The binder covers a surface of the preprotein translocase subunit SecB from Campylobacterales where the edge of a β-sheet runs beside a helix. The sheet edge offers backbone hydrogen bonds, and a band of mostly hydrophobic side chains lies between it and the helix. The binder, a 77-residue minibinder, lays its first strand along that edge and its own helix over the band.

Target sequence: MQPNGFQIKTIQFKKLDFERVEELREEIDLDCDSAISAVAKKNAENEYVIQLNVNLSFKQGDMEIFYIRLVMIGTVEVGNAFKESLLNNAVLIMQFYLQPIVEQMITIAKLPPLDLPFIDFGEFEVKIES

Starting binder sequence: GILIQTGEVRLRLSEEVIFVVDVEVEKFVDPETGKVYDARPYYNVTVEGADPEEAAELEEDGKKLAELIIAALAANN

The predicted pose of the binder on its target:
Amino acid sequence: MQPNGFQIKTIQFKKLDFERVEELREEIDLDCDSAISAVAKKNAENEYVIQLNVNLSFKQGDMEIFYIRLVMIGTVEVGNAFKESLLNNAVLIMQFYLQPIVEQMITIAKLPPLDLPFIDFGEFEVKIES
Amino acid sequence: GILIQTGEVRLRLSEEVIFVVDVEVEKFVDPETGKVYDARPYYNVTVEGADPEEAAELEEDGKKLAELIIAALAANN
């Protein structure tokens, strides 16, 4: 039985892609648009699988300069105190691991420092599918 | 038993410069207790098209990226 009702047992990456598609232009603001989603499926009596999809697009105006596409899979073991709403907390832990990975990708791409529009921790909901 | 987890990152930085980070974490699962132990992680960083100074910098940055990916793959909550 897990104290928090769940434990992330494994993490896998199905996709870790990033690519520069254009050169940075001087004197133009760089912005980041994000599309982040999480879907969970019950895999067994005591297990959920969460897929977290993160797509980040770094743009100057309408021109995409660089993108990051990540698919992270978390296997979650659940216990007696589990409620499906707690899957949101599992996604927050998964995002905690992703943030420094994304920041290092930005560093490698030599992009300027940016405020990343990651998920507001209080407003994210995992979609449960059967 | 043995569980192997991998991650591959490909980056195209320009038309000429490409780098790839490959990561593997091997885990041993104790069949009696279900406890998971991390084995030695592996990574490789490949850089193509960069001059030697750029390549060295990318190799160091790629090592840092690999370490972050390894930390995520090794996570137990």
């Amino acid at each position: 039985m897990q104290p928090n009702g769940f434990q992330i047992k494994t993490i896998q990456f199905k996709k870790l892609d990033f690519e520069r598609v254009e050169e940075l232009r001087e004197e133009i603001d760089l912005d980041c648009d994000s599309a982040i989603s999480a879907v969970a499926k019950k895999n067994a009596e005591n297990e959920y699988v969460i897929q977290l999809n993160v797509n980040l697009s770094f743009k100057q105006g309408d021109m995409e300069i660089f993108y990051i596409r990540l698919v992270m899979i978390g296997t979650v073991e659940v216990g007696n105190a589990f409620k499906e709403s707690l899957l949101n907390n599992a996604v927050l832990i998964m995002q905690f691991y992703l943030q420094p990975i994304v920041e290092q990708m930005i560093t490698i791409a030599k992009l300027p420092p940016l405020d990343l529009p990651f998920i507001d921790f209080g407003e994210f909901e995992v979609k449960i599918e059967s | 038993g043995i569980l192997i987890q991998t991650g591959e990152v490909r980056l195209r930085l320009s038309e000429e410069v490409i780098f790839v980070v490959d990561v593997e974490v091997e885990k041993f699962v104790d069949p009696e207790t279900g406890k998971v132990y991390d084995a030695r992680p592996y990574y490789n960083v490949t850089v193509e098209g960069a001059d030697p100074e750029e390549a060295a910098e990318l190799e160091e940055d790629g090592k840092k990226l690999a370490e972050l990916i390894i930390a995520a793959l090794a996570a137990n909550n």

Every structure here is computed, and every statement about binding is inferred from those models, with nothing measured. Each mutant is compared with the parent sequence, meaning the best design up to that point.

## L68M in the helix

Predicted binding is examined for the L68M mutant, and the result is a loss relative to the parent sequence. The binder's Leu68 rests against Pro100, Ile101 and Gln104 of the target helix, and methionine reaches the same residues. At the binder's tail, the backbone of Asn77 loses a hydrogen bond to target Gln7. The contacts explain little, though branched leucine may fit here better than flexible methionine. Leu68 stays.

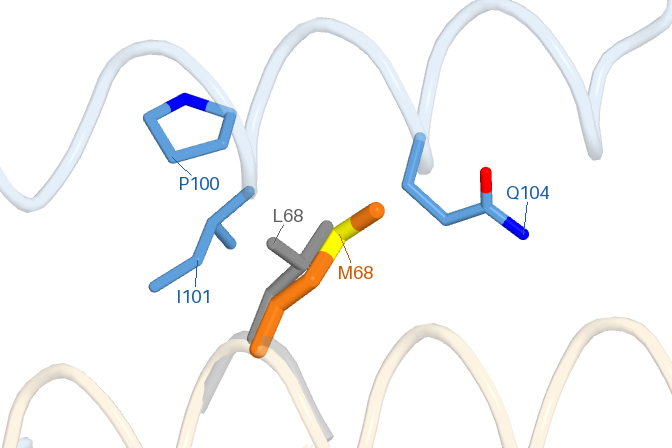
L68M is shown with the old side chain in gray, the new one in orange, and target Pro100, Ile101 and Gln104 in blue. These views use one predicted model apiece and draw its polar contacts as dashes; the text follows the consensus of the predictions, so the two can differ.

## A75V after the helix

The A75V mutant shows greatly improved predicted binding. The binder's Ala75 touches only Tyr97 of the target helix, whereas valine also reaches Ile8, Thr10 and Ile11 on the target strand. Its extra methyl groups probably fill the space between the two elements. Farther away, binder Arg12 gains a salt bridge with target Glu19, and the backbone of binder Leu13 bonds to target Arg20, although binder Asn77 loses its bond to target Gln7. A75V joins the parent sequence.

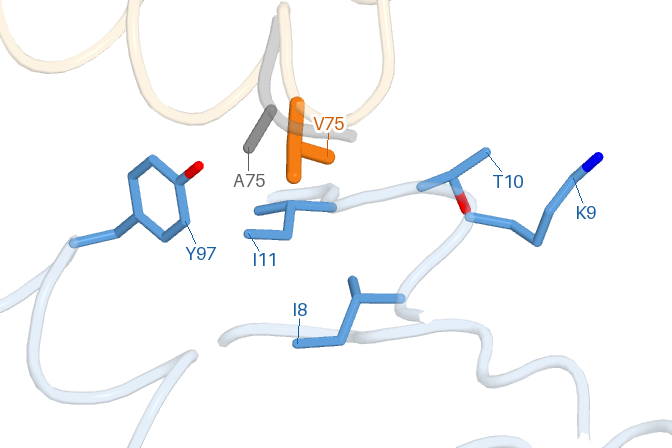
A75V is shown with target Ile8, Lys9, Thr10, Ile11 and Tyr97.

## E57Q in the helix

With E57Q in place, modelled binding stays about level. The binder's Glu57 forms a salt bridge with target Lys110, while neutral glutamine finds no lasting partner. The bridge from binder Arg12 to target Glu19 is among the other losses, suggesting that these charge pairs add little. The parent sequence keeps Glu57.

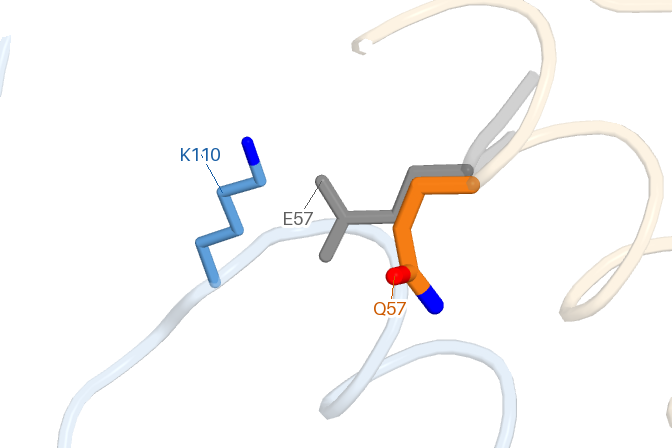
E57Q is shown with target Lys110.

## L68V in the helix

L68V makes predicted binding much weaker. Valine still meets target Pro100 and Ile101 but no longer reaches Gln104, and the backbone of binder Leu13 loses its bond to target Arg20. Being shorter and β-branched, valine probably covers the target helix less well and is less comfortable in the binder's own helix. The mutation is dropped.

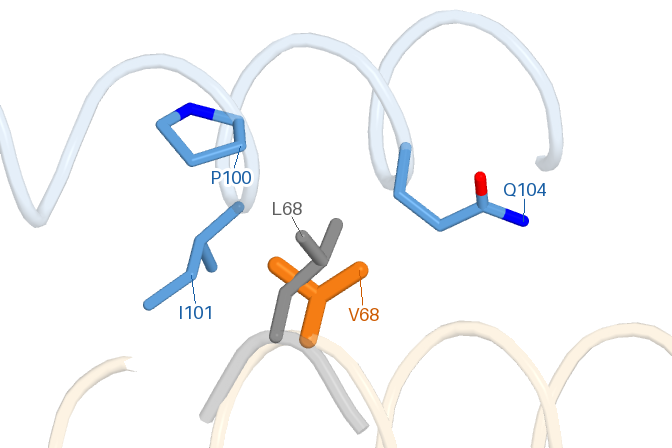
L68V is shown with target Pro100, Ile101 and Gln104.

## D61M in the helix

For the D61M mutant, the computed result is a loss of binding relative to the parent sequence. Like the binder's Asp61, methionine bonds through its backbone to target Gln104 and leans on Ile108. Elsewhere, binder Lys64 gains contact with target Gln104, while binder Phe19 and Ile69 part from target Phe18 and Leu16, respectively. The position may prefer a polar side chain, but its own contacts do not explain the loss. Asp61 stays.

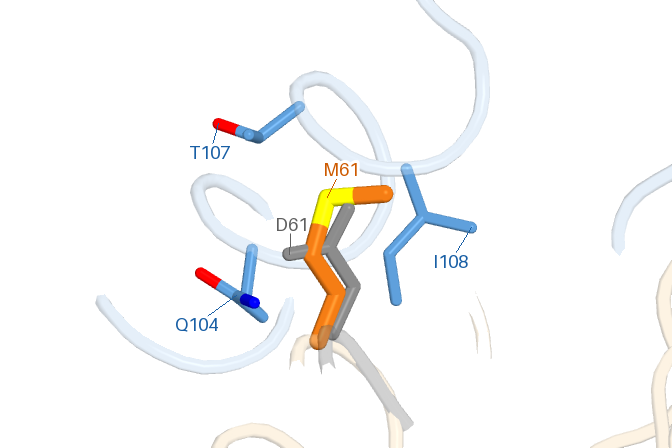
D61M is shown with target Gln104, Thr107 and Ile108.

## I69V in the helix

The I69V mutant shows essentially unchanged predicted binding. The binder's Ile69 nestles among target Phe13, Leu16 and Ile101, and valine keeps those neighbours with one carbon fewer. This hydrophobic patch appears to accept either size. The parent sequence retains Ile69.

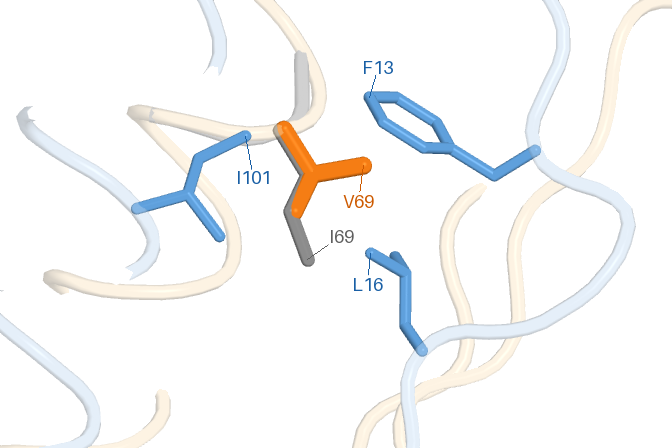
I69V is shown with target Phe13, Leu16 and Ile101.

## L68Q in the helix

With L68Q in place, predicted binding falls sharply. Glutamine stays against target Pro100 and Ile101 but loses Gln104, and new contacts elsewhere, such as binder Leu73 with target Ile11, do not compensate. Placing an amide against nonpolar side chains is probably costly. Together with the methionine and valine results, this suggests that the site needs leucine's shape as well as its hydrophobicity, and Leu68 remains.

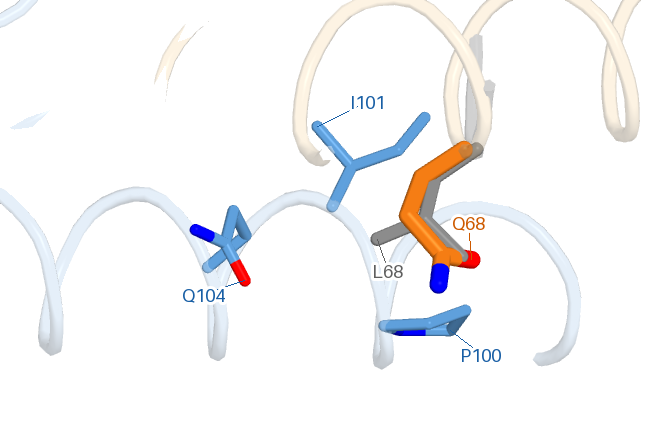
L68Q is shown with target Pro100, Ile101 and Gln104.

## T6F in the first strand

T6F makes modelled binding weaker. The binder's Thr6 only grazes target Phe13, and phenylalanine does no more. Meanwhile, binder Gln5 loses its hydrogen bond to the backbone of target Ile11, and binder Val75 loses touch with target Ile8. The ring may unsettle its surroundings without finding a pocket of its own. Thr6 stays.

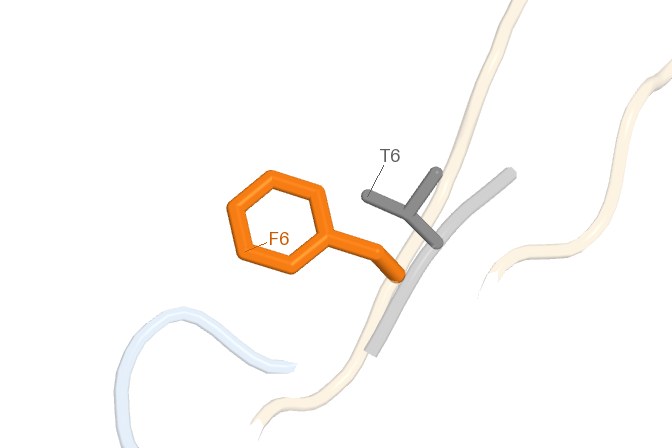
T6F is shown, with no target residue close enough to be drawn.

## E67K in the helix

When predicted binding is examined for E67K, the result is parity with the parent sequence. Neither glutamate nor lysine at binder position 67 makes lasting contact with the target, which probably explains why reversing the charge matters so little. The mutation is not carried forward.

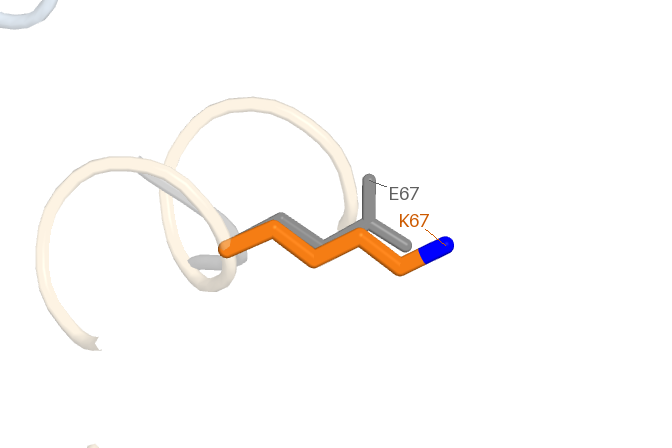
E67K is shown, with no target residue near enough to appear.

## L11Y in the first strand

The L11Y mutant shows reduced binding in the prediction. The binder's Leu11 lies against target Phe18 and Phe66, and tyrosine adds Glu19, Arg20, Ile108 and Ala109 to those partners. However, the backbone hydrogen bonds from binder Arg10 to target Phe18 and from binder Leu13 to target Arg20 disappear. The bulky ring may wedge the paired strands apart, at a cost that its wider contact does not repay. Leu11 is kept.

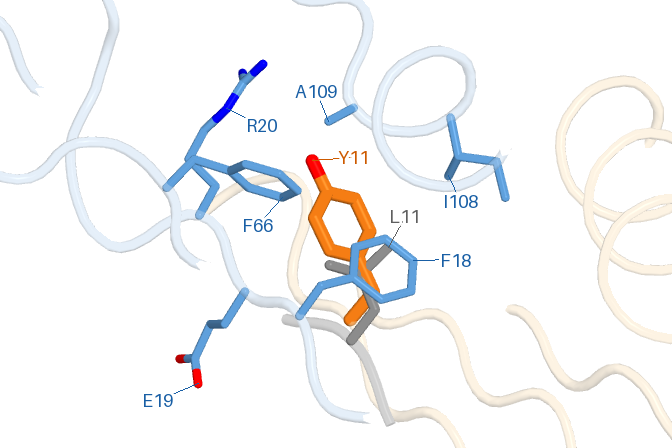
L11Y is shown with target Phe18, Glu19, Arg20, Phe66, Ile108 and Ala109.

## D61H in the helix

With D61H in place, computed binding holds roughly steady. Histidine keeps the contacts of binder Asp61 with target Gln104 and Ile108 and adds a side-chain hydrogen bond to Gln104. That gain may be offset, since binder Arg10 loses its backbone pairing with target Phe18 and binder Glu57 its salt bridge with target Lys110. Histidine fares better than methionine did, consistent with a polar preference, but Asp61 stays.

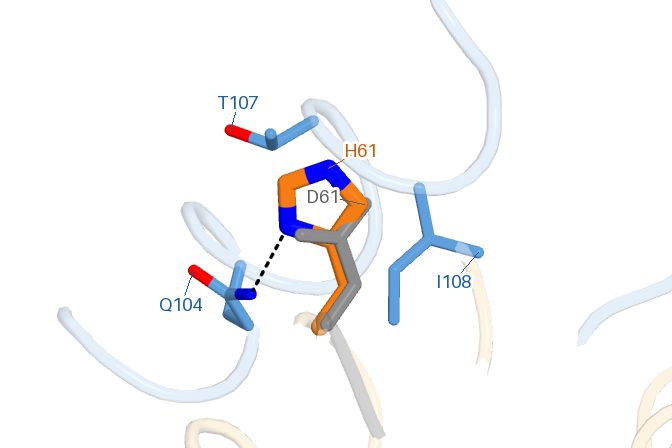
D61H is shown with target Gln104, Thr107 and Ile108.

## N76P after the helix

N76P makes no appreciable difference to predicted binding. The binder's Asn76 hydrogen-bonds to target Gln7 and rests against Lys9, and proline keeps only the Lys9 contact. A hydrogen bond so near the chain's end is probably exposed to water and worth little. The parent sequence is unchanged.

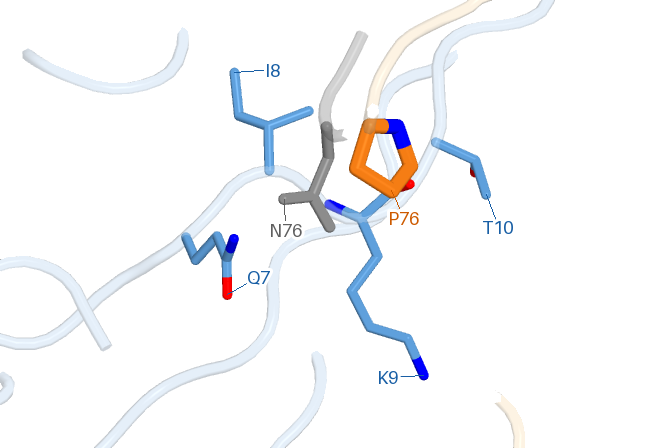
N76P is shown with target Gln7, Ile8, Lys9 and Thr10.

## A71K in the helix

For the A71K mutant, modelled binding is on a par with the parent sequence. The binder's Ala71 just brushes target Tyr97, as does lysine, whose long side chain can presumably extend into solvent. The salt bridge between binder Arg12 and target Glu19 again disappears without evident cost. Ala71 is retained.

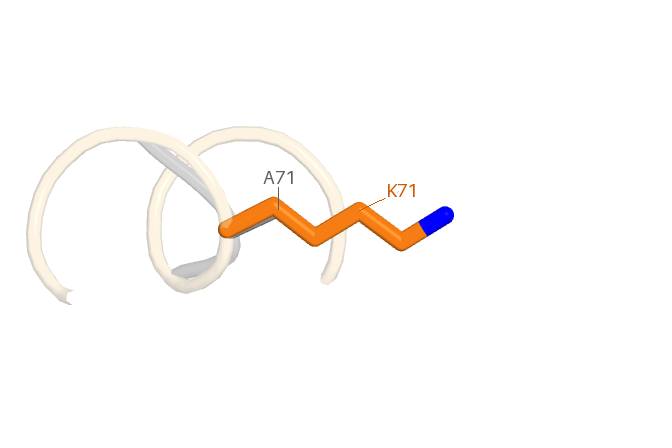
A71K is shown, with no target residue within drawing distance.

## T6Q in the first strand

The T6Q mutant shows about the same predicted binding as the parent sequence. Glutamine gives up the faint contact of binder Thr6 with target Phe13, and nothing else changes. That contact therefore seems dispensable, and the trouble with phenylalanine more likely comes from disturbing nearby interactions. Thr6 remains.

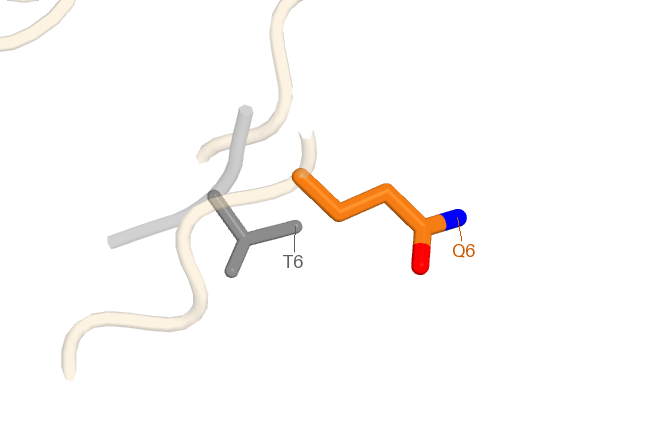
T6Q is shown, with no target residue close enough to be included.

## F19V in the second strand

With F19V in place, predicted binding rises. The binder's Phe19 touches target Phe18 and Ile108, whereas valine has no persistent contact with the target. Other binder residues take over, with Leu11 reaching target Met105 and Ile108 and binder Leu13 meeting target Phe18. Some contacts lapse, including binder Val9 with target Phe18 and binder Leu11 with target Phe66. Removing the ring plausibly lets the leucines settle more closely into the hydrophobic band. F19V joins A75V in the parent sequence.

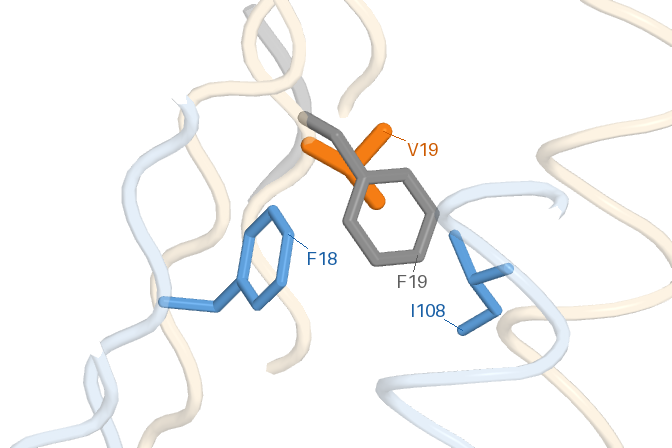
F19V is shown with target Phe18 and Ile108.

## A72P in the helix

A72P leaves computed binding much as it is. The binder's Ala72 sits against target Phe13 and Tyr97, and proline adds target Ile11, while binder Val9 and Leu65 lose contact with target Met105. Proline usually disrupts a helix, but it may be tolerated here because it is compact and near the helix end. Ala72 stays.

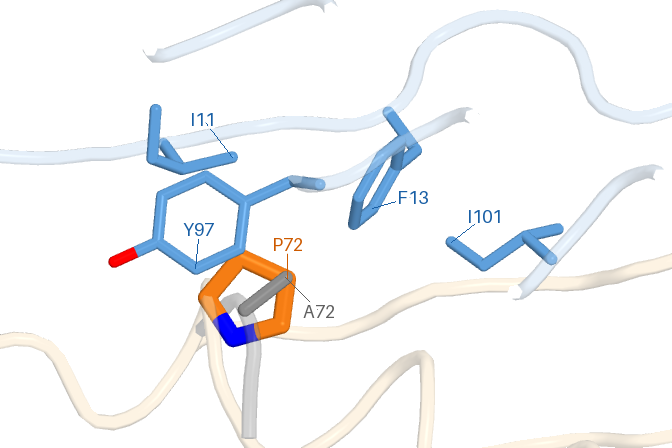
A72P is shown with target Ile11, Phe13, Tyr97 and Ile101.

## A72R in the helix

Predicted binding for the A72R mutant comes out below that of the parent sequence. Arginine keeps alanine's partners, extends to target Pro100 and Ile101, and hydrogen-bonds to the backbone of target Tyr97. Binder Val75, however, loses target Ile8 and Thr10. A long, charged side chain probably crowds a spot that suits compact ones and lifts the following loop. The mutation is dropped.

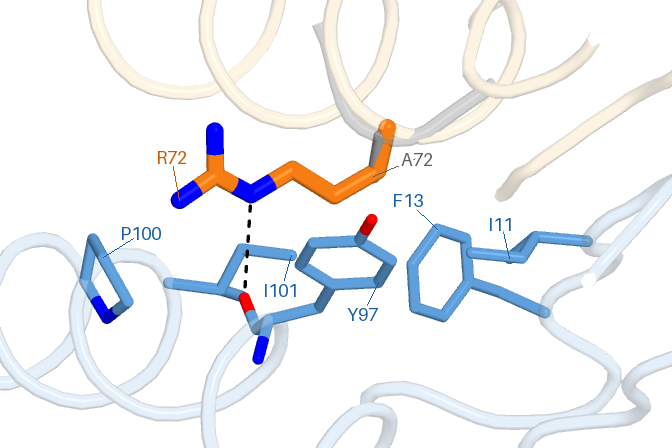
A72R is shown with target Ile11, Phe13, Tyr97, Pro100 and Ile101.

## Q5W in the first strand

The Q5W mutant shows reduced modelled binding. The side chain of binder Gln5 hydrogen-bonds to the backbone of target Ile11, and tryptophan trades this for contact with target Gln12. Binder Val9 and Leu65 also lose target Met105. An amide seems better suited than an aromatic ring to the exposed backbone of the sheet edge, and Gln5 is kept.

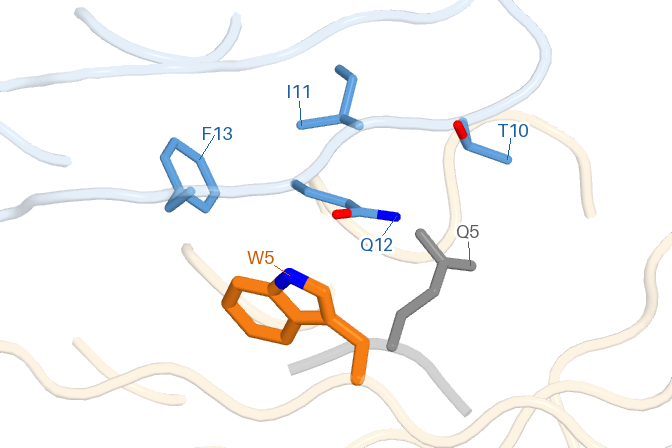
Q5W is shown with target Thr10, Ile11, Gln12 and Phe13.

## V9A in the first strand

With V9A in place, predicted binding rises. The binder's Val9 touches target Leu16 and Met105, while alanine touches only Leu16. No new contact accounts for the gain, though a smaller side chain may let the strand lie more easily against the target. V9A is carried forward.

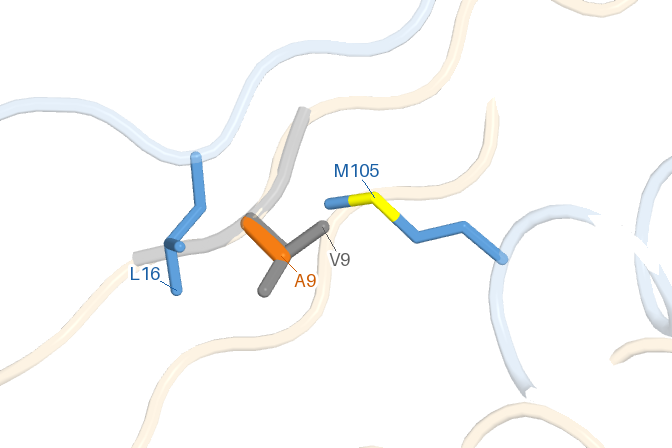
V9A is shown with target Leu16 and Met105.

## The resulting design

The best design overall combines A75V, F19V and V9A. It is predicted to bind far better than the starting design, and its interface is modelled with confidence.

Final binder sequence: GILIQTGEARLRLSEEVIVVVDVEVEKFVDPETGKVYDARPYYNVTVEGADPEEAAELEEDGKKLAELIIAALAVNN

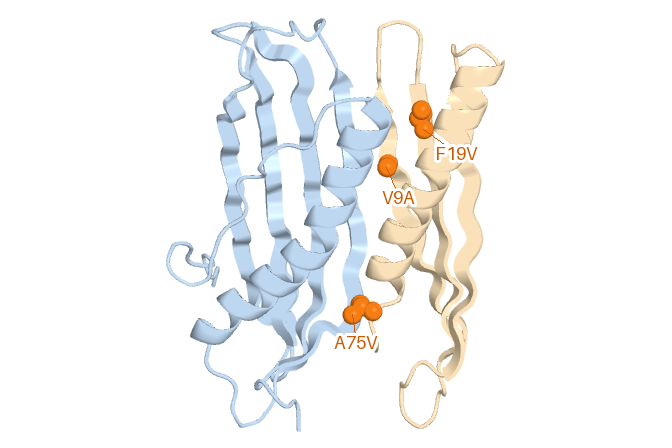
The final complex is shown with the target in pale blue, the binder in pale orange, and the side chains changed by V9A, F19V and A75V as orange spheres.

## What this target wants from a binder

The predictions favor a binder that pairs a strand with SecB's sheet edge and covers the adjacent hydrophobic band with aliphatic side chains of modest size. Along the strand, the backbones of binder Arg10 and Arg12 pair with target Leu16, Phe18 and Arg20, and the amide of binder Gln5 bonds to the backbone of target Ile11. Alanine at binder position 9 and valine at 19 are preferred to the larger residues they replace, leaving binder Leu11 and Leu13 to cover target Phe18 and Ile108.

On the binder's helix, position 68 is the most demanding of those tested and favors leucine against target Pro100, Ile101 and Gln104. Binder position 69 accepts isoleucine or valine, 72 suits a compact residue, and 61 does better with aspartate or histidine than with methionine. Just beyond the helix, valine at 75 brings the largest predicted gain, spanning the target's strand and its Tyr97.

The predictions argue against aromatic rings at binder positions 5, 6 and 11, arginine at 72, and a shorter or polar residue at 68. Salt bridges and the mutations tried at binder positions 67, 71 and 76 seem to matter little. Extra contacts from a bulky side chain are not expected to help when they cost strand pairing or displace a well-seated neighbour.